User: I have a nanobody designed against an ArsC family protein from Bacteriovoracales.

Target: MYTMYGIKNCDTVKKAMKELESKNIAFDFFDFKKEVPSKEKILEWKKAMGEWPVNTKGRTYKIIKDDFEAATDAGKITLITENLSAVKRPILEKKGKVVCFGFDKTVYGEL

Starting design: DVQLVESGGGLVQPGGSLRLSCAASESIAGIANLAWYRQGPGEQRELVAVIYNDGRTIYADSVKGRFTISRDNAKNMVYLLMSNLRPEDTAVYYCNRQGGDPWGQGTQVTVSS

Folding the sequences together gives this model.
Amino acid sequence: MYTMYGIKNCDTVKKAMKELESKNIAFDFFDFKKEVPSKEKILEWKKAMGEWPVNTKGRTYKIIKDDFEAATDAGKITLITENLSAVKRPILEKKGKVVCFGFDKTVYGEL
Amino acid sequence: DVQLVESGGGLVQPGGSLRLSCAASESIAGIANLAWYRQGPGEQRELVAVIYNDGRTIYADSVKGRFTISRDNAKNMVYLLMSNLRPEDTAVYYCNRQGGDPWGQGTQVTVSS
Repeated sequence: MYTMYGIKNCDTVKKAMKELESKNIAFDFFDFKKEVPSKEKILEWKKAMGEWPVNTKGRTYKIIKDDFEAATDAGKITLITENLSAVKRPILEKKGKVVCFGFDKTVYGEL
Repeated sequence: DVQLVESGGGLVQPGGSLRLSCAASESIAGIANLAWYRQGPGEQRELVAVIYNDGRTIYADSVKGRFTISRDNAKNMVYLLMSNLRPEDTAVYYCNRQGGDPWGQGTQVTVSS
């Protein structure tokens, strides 16, 4: 029912996984180190967030920032798929709808 | 990118009420999670309330029963109705997409006798 997207060794993602496990909530994990999310998924996240789903304060984004800002939408999707460490993570979905971007204790506590 | 601008803050006595407004530059109809946050002096920013597209809401324990978040997708507005305000509610209040990076200027709420 739940799907978490991210990188398992990221501290924020580990906190989120532990929160779900402590509540005995089953989830599938989509590992960016093993699979690349589809263009359609990235566009769904963009719509749901109202902005591209990138962490603009993160190191990876700062490296690609000038290219990203100058790119077309198609170019931005390519940059995201090539630089998945820039994606806000974790992303938690229930039945394909975003519940939470990043880890938020209040949101996760109410699951 | 949708820009979000907060307003409606002010000075209010304990027990008073305020309604904060958040105006979006574009449609919010597709944005899943809209939220109010606050940051008191010397404190970390904390989530106050979330509203989902389907109307479900989540509140921080410290404001449950006193604050109401709402969204008006037709007007591209998010609101926070604050009732029975306490001095500890004094903070700069921010509206954002839940998990968003860019933050607006916020709106100051001061609860003081």

How does it sit?

Reply: Numbering is sequential along each chain, not by an antibody scheme. In CDR1, I31 lies against target M49 and G50. Binder N33 and Y52 hydrogen-bond to the backbone of the target's V98–F101 strand, as does Q98 in CDR3. That loop also forms salt bridges with target E51 and K88. Binder L47, I58 and K64 cover target D104, T106, V107 and E110.

All structures and binding outcomes here are computational estimates, and none has been measured.

User: Binder Y52 rests on target V99 and hydrogen-bonds to its backbone. What does Y52H do?

Reply: Predicted binding is far weaker, and no reliable pose emerges. The shorter histidine may be unable to reproduce tyrosine's packing and hydrogen bond.

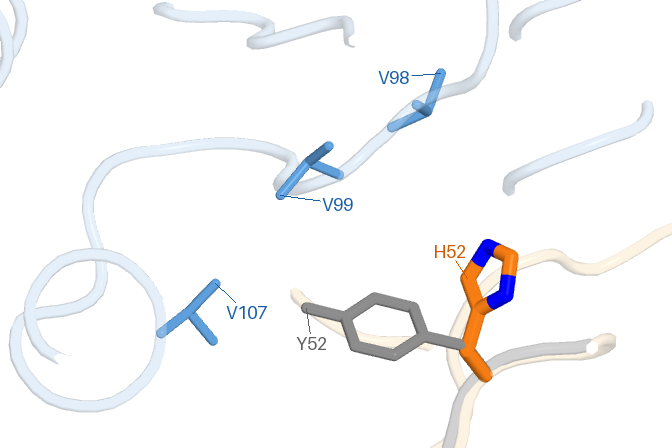
Y52H is overlaid on the earlier pose near target V98, V99 and V107, with the old side chain gray, the new one orange and target residues blue. Throughout, dashed lines are the polar contacts of just the one model drawn; the text goes by what most predictions agree on, which may be fewer bonds.

User: In CDR3, the backbone of G99 hydrogen-bonds to target K88. What about G99L?

Reply: The calculation strongly disfavors it and cannot place the binder with confidence. Leucine may crowd this spot or restrict a turn that glycine allows.

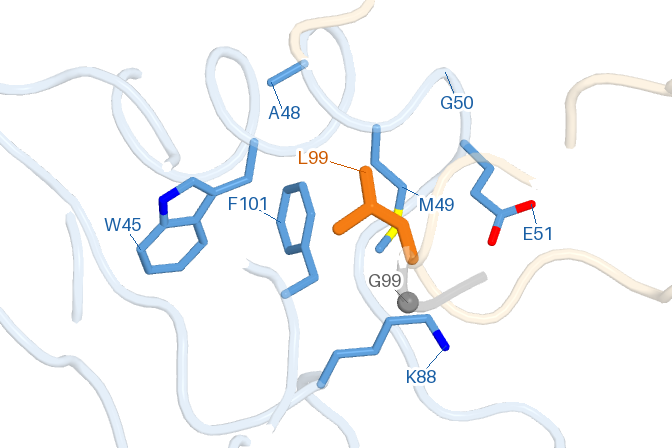
G99L is overlaid on the earlier pose near target M49, K88 and F101.

User: Binder A32 shares a backbone hydrogen bond with target A48. How does A32W fare?

Reply: It brings a large predicted loss, leaving the binding arrangement uncertain. With the backbones so close, there is probably little room for tryptophan.

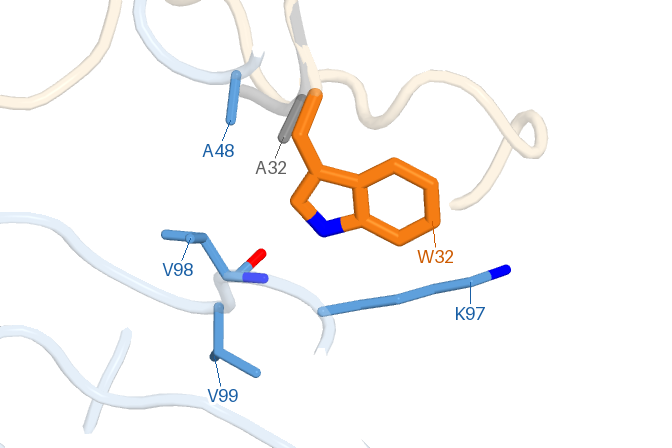
A32W is overlaid on the earlier pose near target A48, K97 and V98.

User: N53 in CDR2 has no consistent target contact. What happens with N53D?

Reply: Predicted binding is stronger, making this the best design so far. D53 forms a salt bridge with target K97, which likely outweighs the loss of a hydrogen bond between binder D101 and target T56.

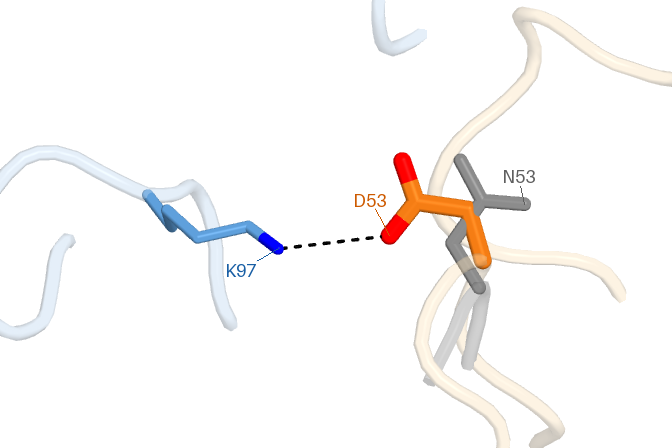
N53D is shown with target K97.

User: G30 in CDR1 only grazes target K47 and A48. And G30A?

Reply: The calculation disfavors it. Alanine settles against target K47, and binder R97 gains a hydrogen bond to the target's M49 backbone, so the contacts do not explain the loss.

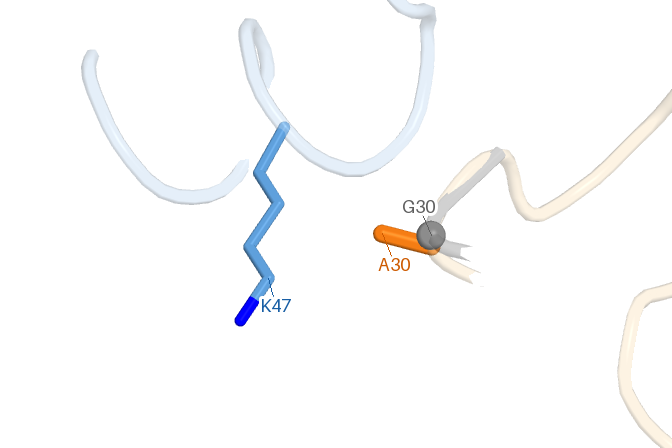
G30A is shown with target K47.

User: What if binder G99, with its backbone bond to target K88, takes the edit G99N?

Reply: Predicted binding weakens. N99 keeps that bond, touches target F101 and hydrogen-bonds to its backbone, while binder D1, V2 and R97 gain contacts along target M49–E51. These additions leave the loss unexplained.

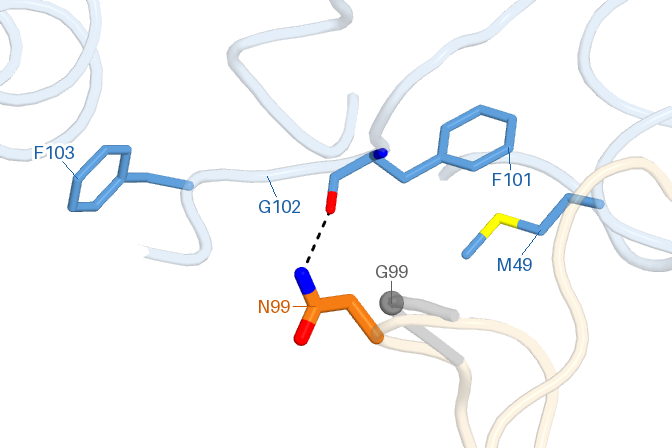
G99N is shown with target M49, F101, G102 and F103.

User: Binder N33 hydrogen-bonds to the backbone of target V99. What does N33L do?

Reply: It gives a large predicted gain, so the best design so far is now N33L/N53D. Leucine gives up the hydrogen bond and nestles against target V98 and V99. Covering those nonpolar valines is probably worth more than a polar bond that competes with water.

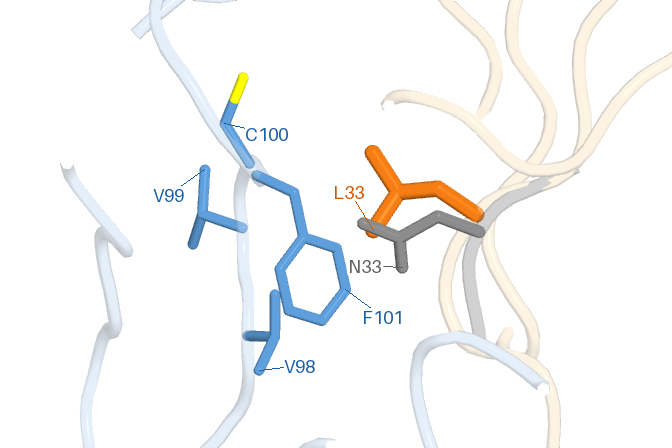
N33L is shown with target V98, V99, C100 and F101.

User: Binder G99 still bonds to target K88. How does G99N fare on this background?

Reply: Predicted binding is essentially unchanged. Asparagine again keeps that bond and engages target F101, but binder L47 loses contact with target D104, and binder Q98 with target C100. The changes may cancel, and glycine stays.

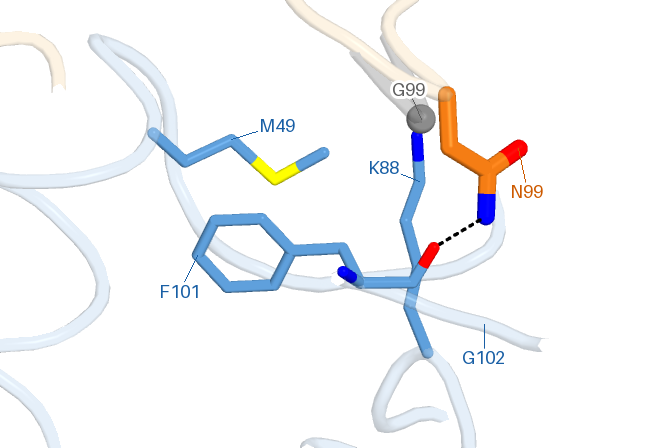
G99N is shown with target M49, K88, F101 and G102.

User: Binder D101 now has a salt bridge with target K88 and a backbone hydrogen bond to target E51. What about D101Q?

Reply: The calculation has no clear preference, so aspartate stays. Glutamine trades both interactions for packing against target K57, and the same binder L47 and Q98 contacts drop away. The salt bridge therefore seems dispensable.

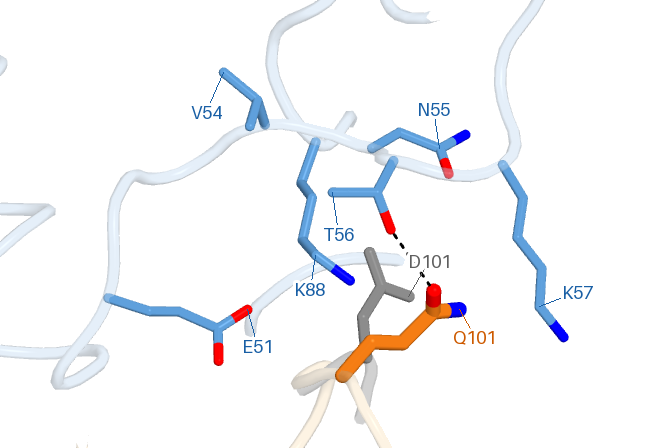
D101Q is shown with target E51, T56, K57 and K88.

User: Binder Q98 lies on target C100 and hydrogen-bonds to the target's F101 backbone. What comes of Q98Y?

Reply: A large predicted loss. Tyrosine touches target C100, D104 and V107 and hydrogen-bonds to D104, but the bond to the strand disappears. Binder L47 also leaves target D104, and binder D101 loses its bond to target E51. Glutamine's amide may provide an anchor that the ring cannot replace.

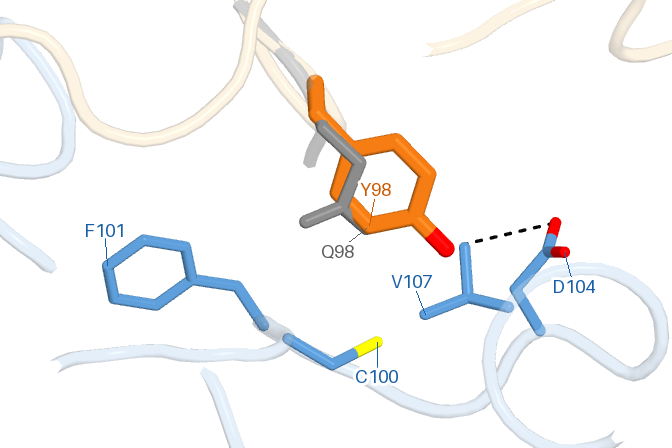
Q98Y is shown with target C100, F101, D104 and V107.

User: G100 in CDR3 lightly brushes target M49, E51 and K88. How does G100Y do?

Reply: It is strongly disfavored by the calculation. The ring meets target M49, K88 and F101, and binder Q98 gains packing on F101. However, binder L33 loses both target valines and binder L47 leaves target D104, suggesting that the bulk shifts the binder off better contacts.

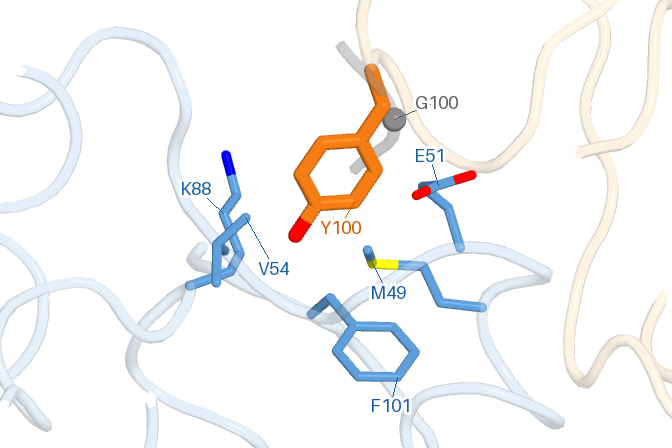
G100Y is shown with target M49, E51, K88 and F101.

User: Binder G30 skims target K47 and A48, while binder Y52 touches and bonds to target V99. What about G30F/Y52F?

Reply: Predicted binding is weaker. F30 reaches target K47, and F52 stays against target V99 without the hydrogen bond. Binder L47 again leaves target D104. The missing hydroxyl is a plausible cause, but this trial cannot separate the edits.

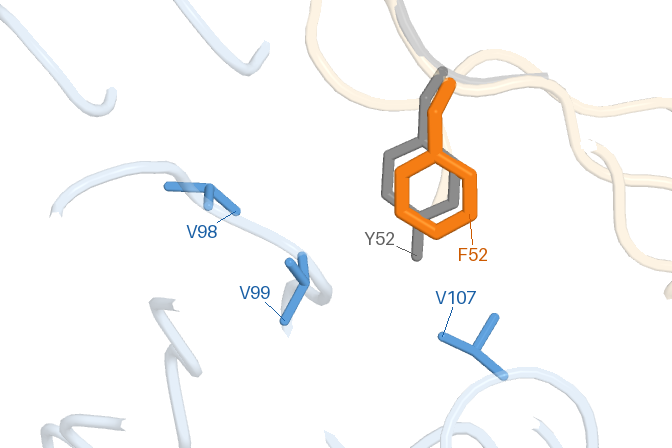
Y52F is shown with target V98, V99 and V107.

User: And G30A/G99N, replacing the binder glycines that graze target K47 and A48 and bond to target K88?

Reply: Predicted binding holds about level, and neither edit is kept. A30 meets target K47, while N99 brings the same gains and losses as it does alone on this background. Each edit is disfavored on the design without N33L, so their effects appear to depend on context.

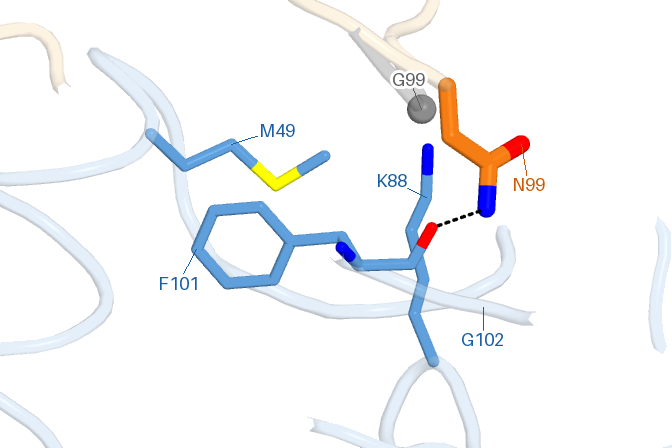
G99N is shown beside target M49, K88, F101 and G102.

User: Binder A32 touches target A48 and bonds to its backbone, and binder G100 brushes target M49, E51 and K88. What does A32R/G100H do?

Reply: Predicted binding falls sharply. R32 keeps its hold on target A48, reaches target K97 and V98, and bonds to the V98 backbone. H100 lies against target M49 and E51, while binder D101 shifts from target E51 to K57. Bulky single edits at both positions also fare badly, so crowding at either could be responsible.

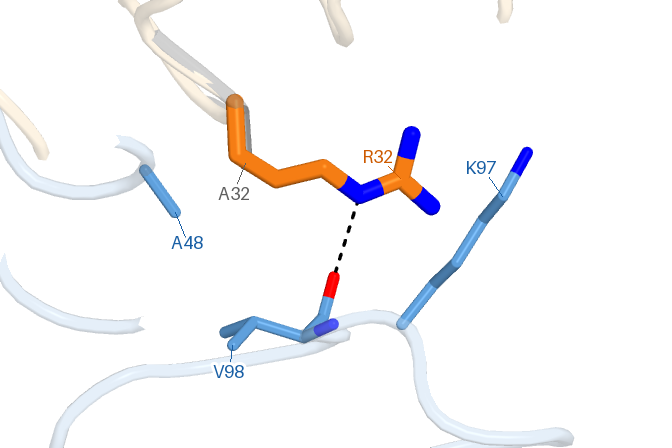
A32R is shown with target A48, K97 and V98.

User: Binder R97 lies along target M49, G50 and E51, with a salt bridge to E51. Binder P102 has no lasting contact. What about R97I/P102E?

Reply: The calculation favors the pair, and both join the best design so far. I97 still touches target M49 and E51, without the salt bridge. E102 hydrogen-bonds to target T56 and forms a salt bridge with target K57, while binder D101 exchanges its bond to target E51 for packing on K57. The new charge pair may drive the gain, but neither edit is tested alone.

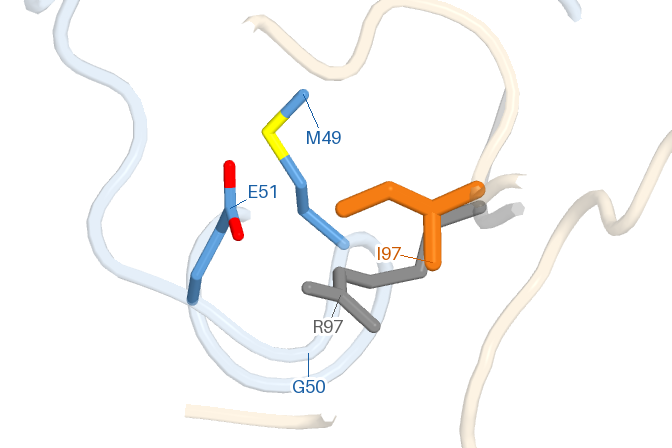
R97I is shown with target M49, G50 and E51.

User: Binder Y52 still touches and bonds to target V99, and binder G99 bonds to target K88. How does Y52R/G99N fare?

Reply: It is a predicted loss. R52 touches target V99 without the hydrogen bond, and N99 adds its usual contacts with target F101. Binder I31 loses target M49, and binder L33 loses target V98. Replacing tyrosine is a likely cause, though G99N may contribute.

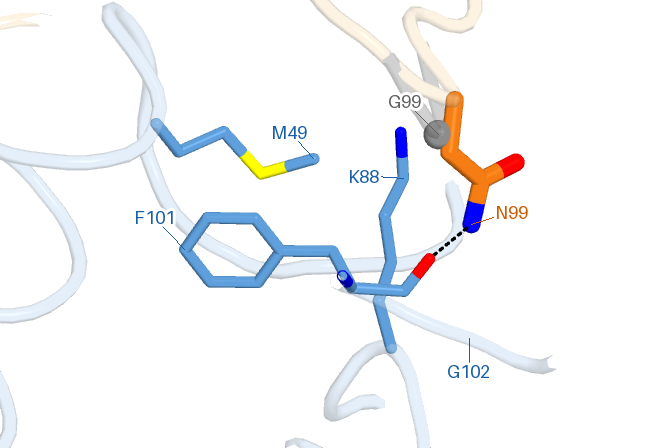
G99N is shown near target M49, K88, F101 and G102.

User: Which design is best overall, and what does this target want?

Reply: The best carries N33L/N53D/R97I/P102E, with a confidently modelled interface and far stronger predicted binding than the start.

Final design: DVQLVESGGGLVQPGGSLRLSCAASESIAGIALLAWYRQGPGEQRELVAVIYDDGRTIYADSVKGRFTISRDNAKNMVYLLMSNLRPEDTAVYYCNIQGGDEWGQGTQVTVSS

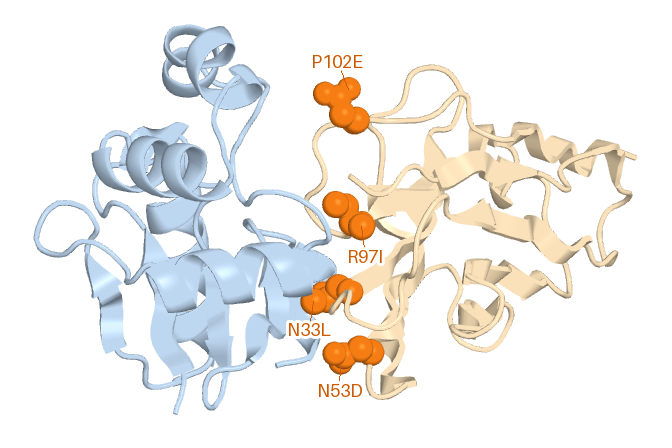
The whole final complex shows the target in pale blue, the binder in pale orange and the changed side chains as orange spheres.

The predictions favor a binder that grips the target's V98–F101 strand, with nonpolar L33 on the valines and Y52 and Q98 hydrogen-bonding to the backbone. Binder I31 and I97 cover target M49. Binder L47, I58 and K64 hold the target's D104–E110 region, though no edit tests them.

They also favor acidic side chains near target lysines at the edges. Binder D53 pairs with target K97 when introduced, although that bridge is not among the final model's contacts. Binder E102 pairs with target K57, but is supported only together with I97.

The calculations argue for keeping binder positions 30, 32, 99 and 100 small, and against giving up the hydrogen bonds at 52 and 98. Extra contacts from larger side chains often come with weaker predicted binding, especially when the grip on the strand is disturbed.